The target is a minor capsid protein from Eubacteriales, possibly a single domain of it.

Target sequence: MMDILTLCNLIGDITKTKIYPIEFPDIEEQTLSKLELTTAMLEEGGLFDFTMEIGTKASNPKDAERLSIDIINKLHRKTDIEYEGYQIVLITADRPYPEHKEILEDGKHFYTCKFRTLACIM

The site is a surface of strands and loops where hydrophobic side chains lie among charged ones. A 90-residue minibinder meets it mainly through helices 1 and 3.

Starting binder: HGLTDEERREQVRRLRRLLKRLIRVLKAYLGENFDLSFIELPPGASADEFDYDAVERRVEEIMRDHPDRFSPQRIEIVRRILEAIRIVLQ

Predicted starting complex, target first:
């Protein structure tokens, strides 16, 4: 199974966005993104089938929405990516548009998008 | 307009990696000795010589003919690999 740091680095490279593992860091930035795994299954044939959720928060809601749409556009239907001994077979977005979840305690607007990912060890 | 020679070579490399993945997964489900030679791309062939529709149709037929080997989850895995192949061929 690909570890979350490796996954965050890969997704960050593809999207040209700094993606933090699991939790938003406590740093002063207007826009921050994180990645969590919500489901994962080990399949026969050396496959991993997992769902990633990428959350973006921003002071300006349009900035969080725009970055989330950009992330969806860059990840949706990505195929055959080789990274650090892994092959990403296919990434698909669950929806074409991010979901506004809430306004967080720091006043930032929080949007999420989900991706199904099929990957394997090379 | 058309792909450069380098882009064509990269497309073939990507196609071959995905076909190898498809074969490995199908053998894991069906058994190592199951004949999957129809999936292979001949040496030297270009990506546009790969008959995706014929391969997809044959794979779907195999899954239908072996319901004891193909749960809904396994079918979905195979179809997602086929989708990746389709994307590479576009």
């Amino acid at each position: 199974m690909m570890d979350i740091l490796t996954l965050c680095n890969l997704i960050g490279d593809i999207t040209k966005t700094k993606i933090y593992p699991i939790e938003f860091p406590d740093i002063e930035e207007q826009t921050l993104s994180k990645l969590e795994l919500t489901t994962a299954m080990l399949e026969e044939g050396g496959l991993f089938d997992f769902t990633m959720e990428i959350g973006t928060k921003a002071s300006n809601p349009k900035d969080a929405e725009r970055l989330s749409i950009d992330i969806i556009n860059k990840l949706h239907r990505k195929t055959d990516i080789e990274y650090e001994g892994y092959q990403i077979v296919l990434i698909t977005a669950d929806r074409p548009y991010p979901e506004h979840k809430e306004i967080l305690e720091d006043g930032k607007h929080f949007y999420t998008c989900k991706f199904r990912t099929l990957a394997c060890i090379m | 307009h058309g792909l450069t020679d380098e882009e064509r070579r990269e497309q073939v490399r990507r196609l071959r990696r995905l076909l190898k993945r498809l074969i490995r997964v199908l053998k894991a489900y069906l058994g190592e000795n199951f004949d999957l030679s129809f999936i292979e791309l001949p040496p030297g062939a270009s990506a546009d010589e790969f008959d995706y529709d014929a391969v997809e149709r044959r794979v779907e037929e195999i899954m239908r003919d072996h319901p004891d080997r193909f749960s809904p989850q396994r079918i979905e895995i195979v179809r997602r690999i086929l989708e990746a192949i389709r994307i590479v061929l576009q």

All structures here are computed, and every verdict on binding comes from a prediction, not a measurement. Each trial changes the parent, meaning the best binder so far.

## Trial 1

Problem: What comes of Ala28→Lys in helix 1 together with Glu76→Asp in helix 3?

Solution: The variant scores above the starting binder and becomes the parent. Ala28 grazes the target's Glu44 and Gly45, while Lys28 grazes only Glu44. The shorter Asp76 keeps the salt bridge to target Arg116 and remains near the like-charged Asp49. Binder Arg17 gains packing against target Asp80. Lysine may suit the acidic loop, but these small differences do not clearly explain the gain.

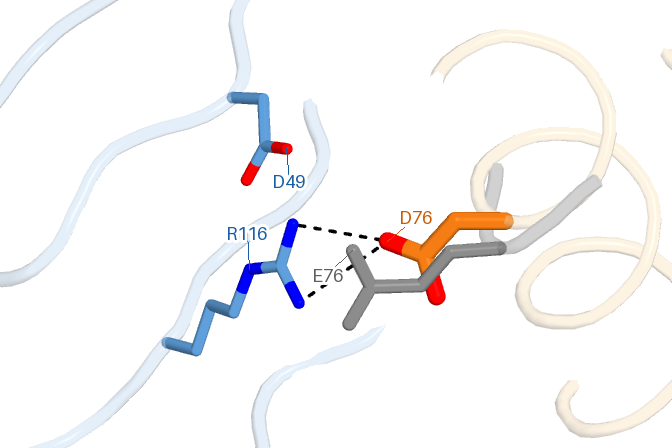
Glu76→Asp beside target Asp49 and Arg116, with the old side chain gray, the new one orange and target residues blue. These views use one predicted model apiece and draw its polar contacts as dashes; the text counts only contacts that most of the models share.

## Trial 2

Problem: How does the binder fare with Arg21→Tyr in helix 1 and Arg74→Lys in helix 3?

Solution: It is a far poorer predicted binder. Tyr21 preserves arginine's hydrogen bond to target Gln87 and contact with Cys120, and also reaches Val89. Lys74, however, loses the salt bridge to target Glu44. Binder Arg17 and Leu18 also lose packing around target Asp80, so either helix could be responsible.

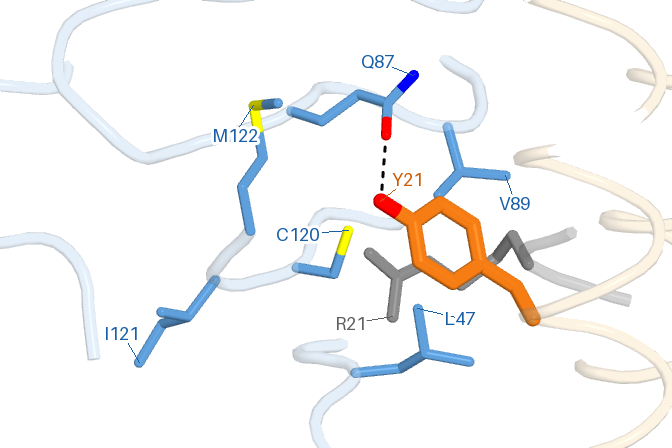
Arg21→Tyr with target Gln87, Val89 and Cys120.

## Trial 3

Problem: Helix 3 receives Ile77→Glu and Arg80→Met. What follows?

Solution: The pair makes a better predicted binder, and both changes carry forward. Met80 lies against the target's Leu90, Arg116 and Leu118, as arginine does. It gives up a salt bridge to target Asp49 but removes a positive charge beside Arg116, plausibly a good trade on this partly hydrophobic patch. Glu77 keeps isoleucine's contact with target Leu118 and exchanges Glu43 for Leu47 and Asp49, despite the latter's like charge. Neither change can be credited alone.

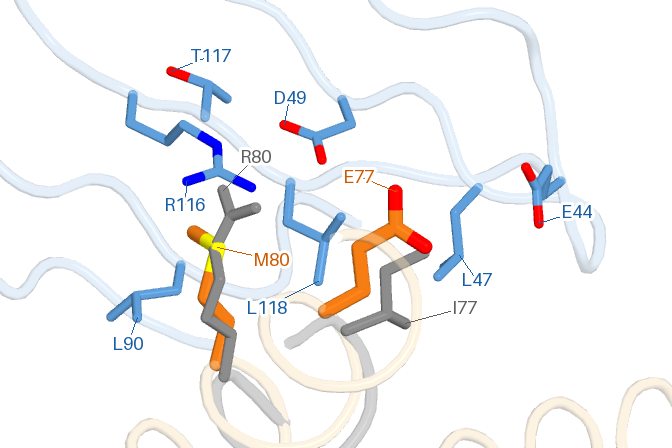
Ile77→Glu and Arg80→Met among target Leu47, Asp49, Leu90, Arg116 and Leu118.

## Trial 4

Problem: Where do Gln73→Glu and Glu77→Ile, both in helix 3, leave the design?

Solution: It scores below the parent. Glu73 still touches target Met41 but lacks glutamine's hydrogen bond to the Leu42 backbone, perhaps because a carboxylate cannot donate one. Ile77 contacts target Glu43 in place of Asp49, and the salt bridge from binder Arg74 to target Glu44 disappears.

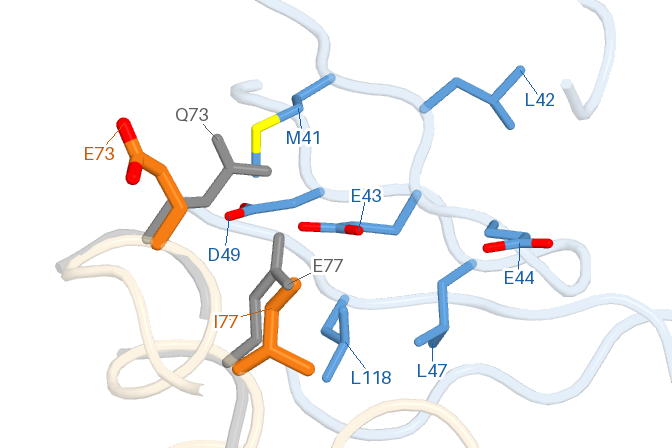
Gln73→Glu and Glu77→Ile near target Met41, Leu42, Glu43 and Asp49.

## Trial 5

Problem: What is the effect of Arg21→Ala in helix 1 with Glu49→Asp in a binder loop?

Solution: The result is a poorer predicted binder. Ala21 still meets target Cys120 but cannot make arginine's hydrogen bonds to Gln87 and the Ile121 backbone. Binder position 49 has no lasting contact in either form, making the lost arginine the likelier cause.

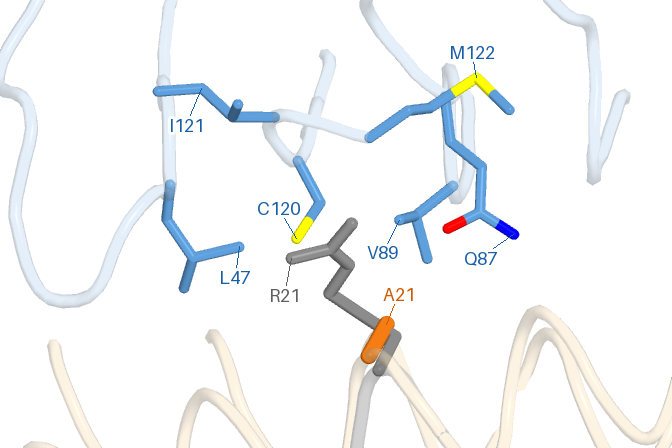
Arg21→Ala facing target Gln87, Cys120 and Ile121.

## Trial 6

Problem: How do Ala84→Val and Arg86→Lys in helix 3 compare with the parent?

Solution: They score far below it, and the variant cannot be placed reliably on the target. In the parent, Ala84 sits against target Thr79 and Val89, while Arg86 lies near the target's like-charged Arg77. Branched valine may crowd a tight spot, but without dependable new contacts that remains a guess.

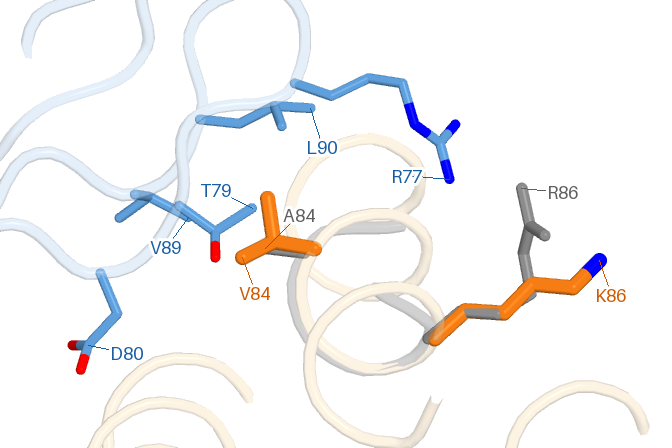
Ala84→Val and Arg86→Lys laid onto the parent's pose, near target Arg77, Thr79 and Val89.

## Trial 7

Problem: Suppose helix 3 takes Gln73→Asp and Asp76→Tyr. What happens?

Solution: This variant is a much poorer predicted binder. Asp73 trades the hydrogen bond to the target's Leu42 backbone for a salt bridge to Arg116. Tyr76 rests on that arginine, which Asp76 only brushes, and hydrogen-bonds to target Thr92. Meanwhile binder Leu18 leaves target Asp80, and binder Glu77 leaves target Leu47. The new contacts may come at the expense of the wider fit.

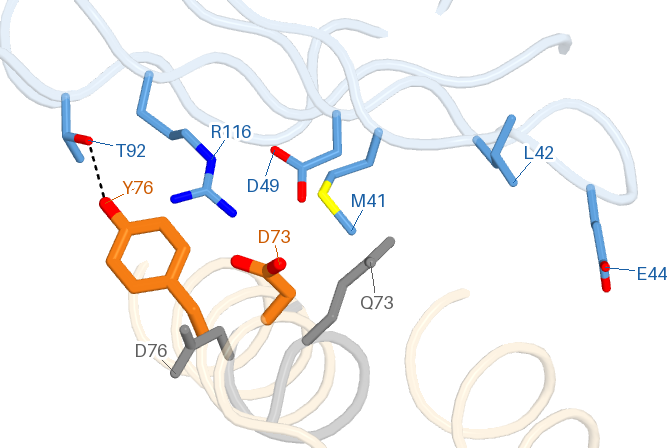
Gln73→Asp and Asp76→Tyr with target Leu42, Thr92 and Arg116.

## Trial 8

Problem: What do the neighboring changes Arg17→His and Leu18→Asn do in helix 1?

Solution: Together they score far below the parent. His17 hydrogen-bonds to target Gln87 but loses arginine's salt bridges to Asp80 and Glu82. Asn18 replaces leucine's packing against target Asp80 with a hydrogen bond. Shorter and mostly uncharged, histidine is probably a poor substitute beside these acids.

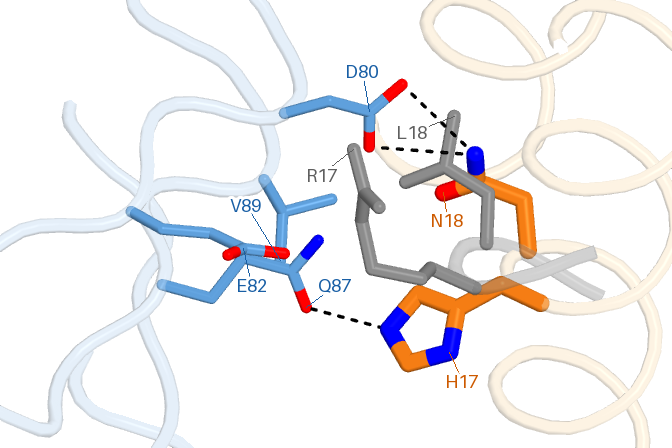
Arg17→His and Leu18→Asn beside target Asp80, Glu82 and Gln87.

## Trial 9

Problem: How does helix 3 respond to Arg74→Phe and Ile87→Ala?

Solution: The design becomes a far poorer predicted binder. Phe74 finds no stable contact to replace the salt bridge with target Glu44. Ala87 hardly reaches the target's Arg77 and Thr79, against which isoleucine rests. Lost charge pairing and lost packing may both contribute.

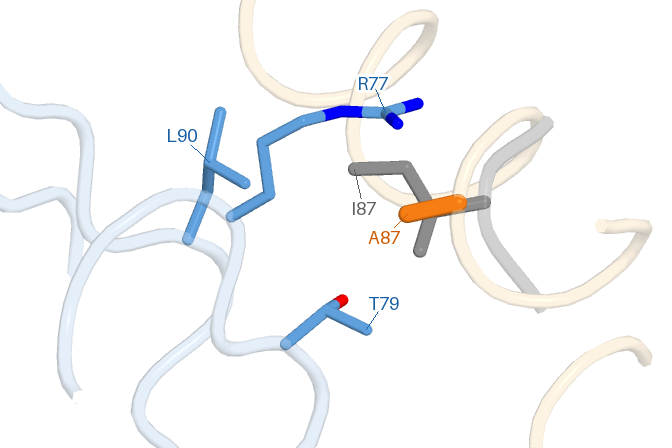
Ile87→Ala with target Arg77, Thr79 and Leu90.

## Trial 10

Problem: Lys28→Ala in helix 1 and Glu77→Ile in helix 3 restore starting residues. What is the outcome?

Solution: The combination scores far below the parent. Lys28 lies against target Gly45, whereas alanine only skims that loop. Ile77 keeps target Leu118 but swaps Leu47 and Asp49 for Glu43. Together with trial 4, this suggests glutamate suits position 77 better, although neither trial isolates it.

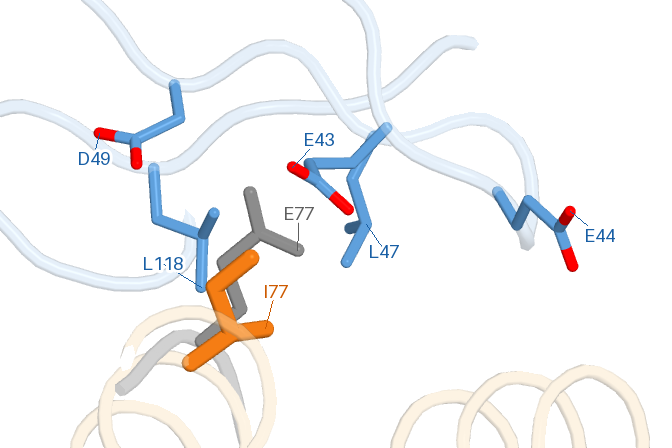
Glu77→Ile among target Glu43, Leu47, Asp49 and Leu118.

## Trial 11

Problem: What results from Glu77→Gln and Met80→Lys in helix 3?

Solution: A poorer predicted binder results. Gln77 replaces the like-charge pairing with target Asp49 by a hydrogen bond, but loses Leu118. Lys80 retains the target's Leu90 and Leu118 while returning a positive charge to Arg116's side. Repulsion there would also fit the result of removing arginine in trial 3.

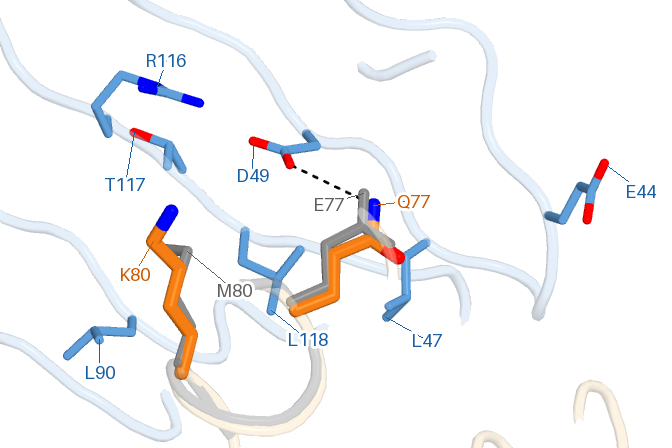
Glu77→Gln and Met80→Lys near target Asp49, Leu90, Arg116 and Leu118.

## Trial 12

Problem: How does Arg17→Glu, in helix 1, fare by itself?

Solution: It scores far below the parent. Arginine's salt bridges to target Asp80 and Glu82 vanish, and Glu17 holds no steady contact, probably because these acids repel it. Binder Arg13 picks up target Glu82, but binder Arg14 and Leu18 lose interactions nearby. As the only change, this shows that position 17 matters to the prediction.

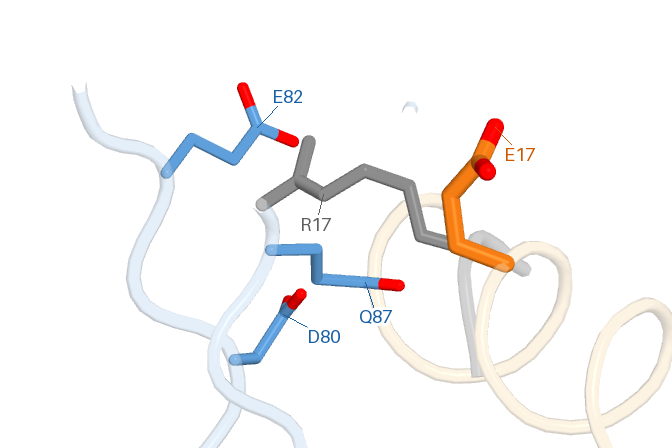
Arg17→Glu facing target Asp80, Glu82 and Gln87.

## Trial 13

Problem: Helix 1 receives Arg14→Tyr and Lys28→Leu. Where does the variant stand?

Solution: It is a much poorer predicted binder. Tyr14 stays against target Asp80, but without arginine's salt bridge to it or hydrogen bonding to Thr79. Leu28 touches target Glu44 instead of Gly45, and binder Val25 loses target Leu47. Bulk alone seems not to replace arginine's polar interactions.

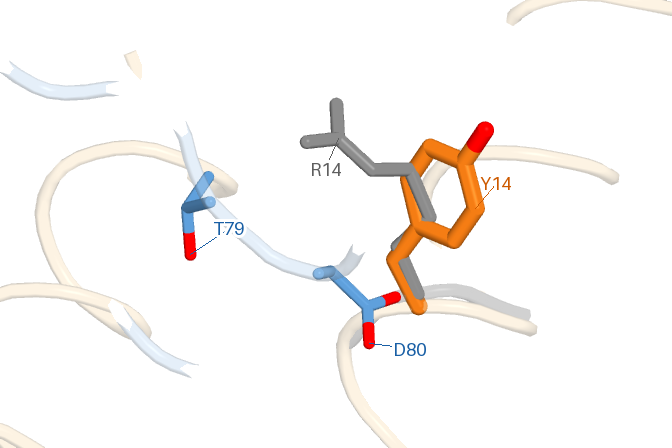
Arg14→Tyr beside target Thr79 and Asp80.

## Trial 14

Problem: What happens with Arg14→Leu and Val25→Met in helix 1?

Solution: The variant scores far below the parent, with no trustworthy bound arrangement. Leucine cannot reproduce Arg14's polar bonds to target Thr79 and Asp80, and methionine may fit poorly where Val25 meets target Leu47. Both ideas are inferred from the parent's contacts alone.

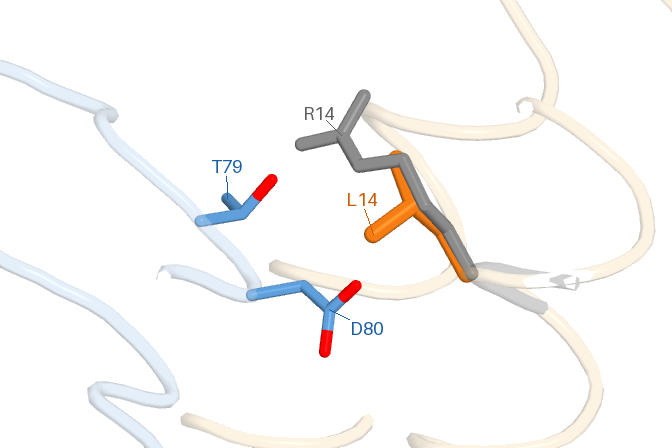
Arg14→Leu laid onto the parent's pose, with target Thr79 and Asp80.

## Trial 15

Problem: What does the single change Tyr29→Arg in helix 1 do?

Solution: It gives a poorer predicted binder. Tyrosine rests against the target's Glu44 and Gly45, whereas arginine forms a salt bridge with Glu44. Binder Gln73 also gains a hydrogen bond to target Asp49. An aromatic ring covering this loop appears to be worth more than the added polar contacts.

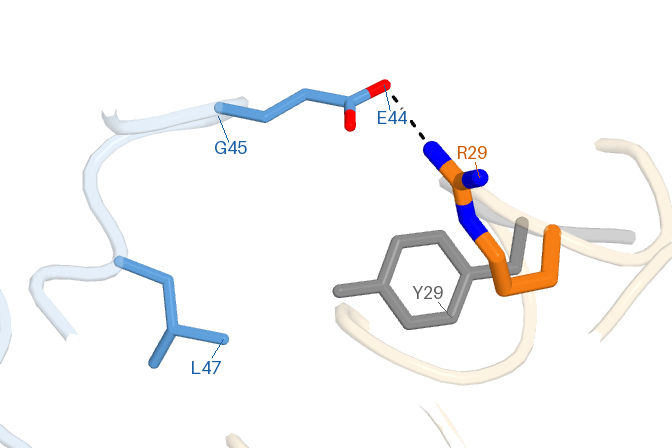
Tyr29→Arg near target Glu44, Gly45 and Leu47.

## Trial 16

Problem: How does Arg21→Leu in helix 1 compare with the parent?

Solution: Leucine scores below arginine. It touches the target's Val89 and Cys120 but forfeits the hydrogen bonds to Gln87 and the Ile121 backbone. Alanine and tyrosine also lack that backbone bond, so the position seems to favor a long, flexible hydrogen-bond donor.

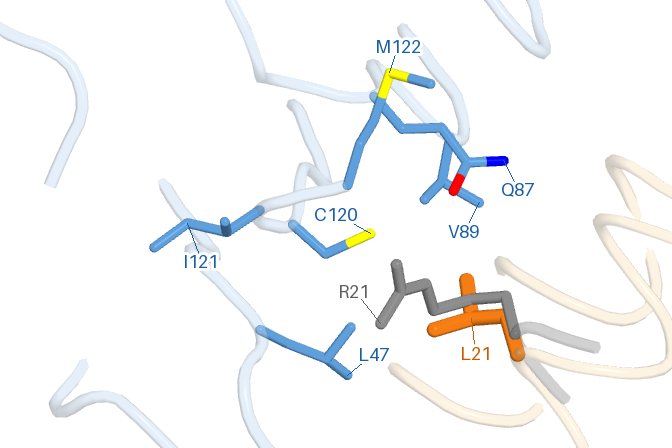
Arg21→Leu with target Gln87, Val89, Cys120 and Ile121.

## Trial 17

Problem: What is the effect of Gln90→Glu at the binder's C-terminus?

Solution: The variant scores above the parent and replaces it. Glutamine's hydrogen bond to target Arg77 becomes a salt bridge. The side chains are nearly the same size, so the complementary charge is the likely benefit.

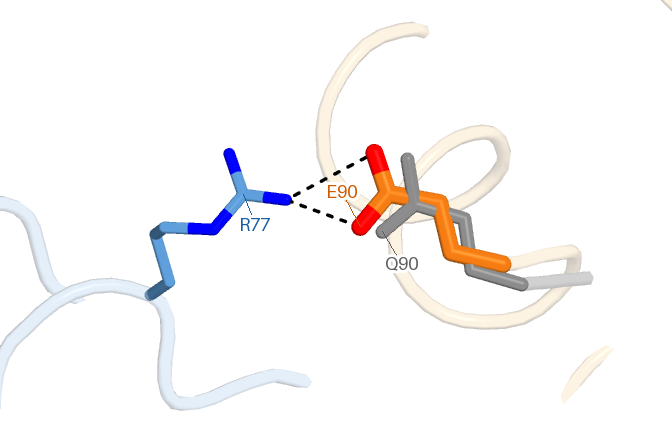
Gln90→Glu beside target Arg77.

## Trial 18

Problem: What comes of Asn33→Ser in a binder loop?

Solution: It scores about level with the parent, which is retained. Neither side chain makes lasting contact with the target, consistent with a position outside the interface.

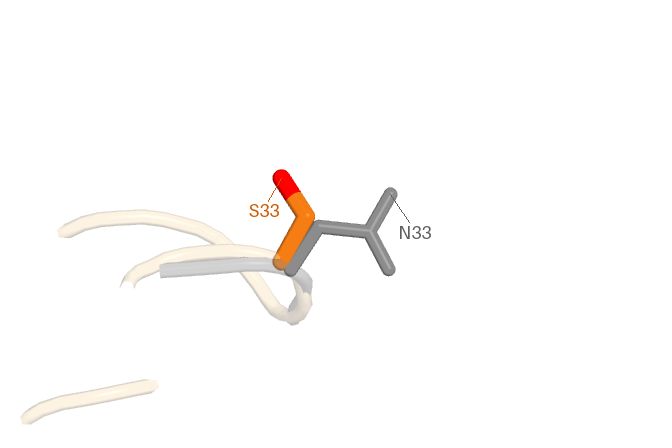
Asn33→Ser, with no target residue near enough to draw.

## The design and its target

The best design, from trial 17, carries Ala28→Lys, Glu76→Asp, Ile77→Glu, Arg80→Met and Gln90→Glu. It is a far better predicted binder than the start, with a confidently modelled interface.

Final binder: HGLTDEERREQVRRLRRLLKRLIRVLKKYLGENFDLSFIELPPGASADEFDYDAVERRVEEIMRDHPDRFSPQRIDEVRMILEAIRIVLE

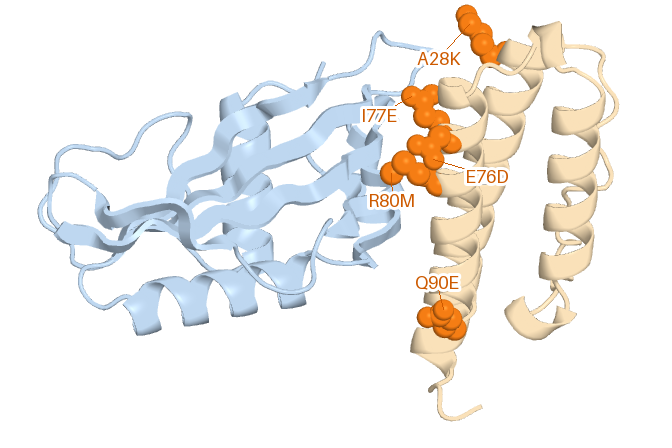
The final complex, with the target pale blue, the binder pale orange and side chains that differ from the start as orange spheres.

On binder helix 1, the predictions favor arginines at 14 and 17, facing the target's acidic patch of Asp80 and Glu82, and another at 21 to hydrogen-bond with target Gln87 and the Ile121 backbone. Binder Leu18, Val25, Lys28 and aromatic Tyr29 supply packing alongside them.

On helix 3, they favor uncharged Met80 over the target's Leu90 and Leu118, accompanied by binder Glu77, a small Ala84 and a larger hydrophobic Ile87. Around these, binder Gln73 bonds to the target backbone, while Arg74 and Asp76 pair with target Glu44 and Arg116 respectively. Binder Glu83 and the terminal Glu90 complement target Arg77.

The preferences at binder positions 17, 21, 29 and 90 rest on single changes; the others come from paired changes or modelled contacts and are less certain. Overall, the predictions argue against removing the interface arginines of helix 1, placing positive charge beside target Arg116, or sacrificing established packing to add a salt bridge.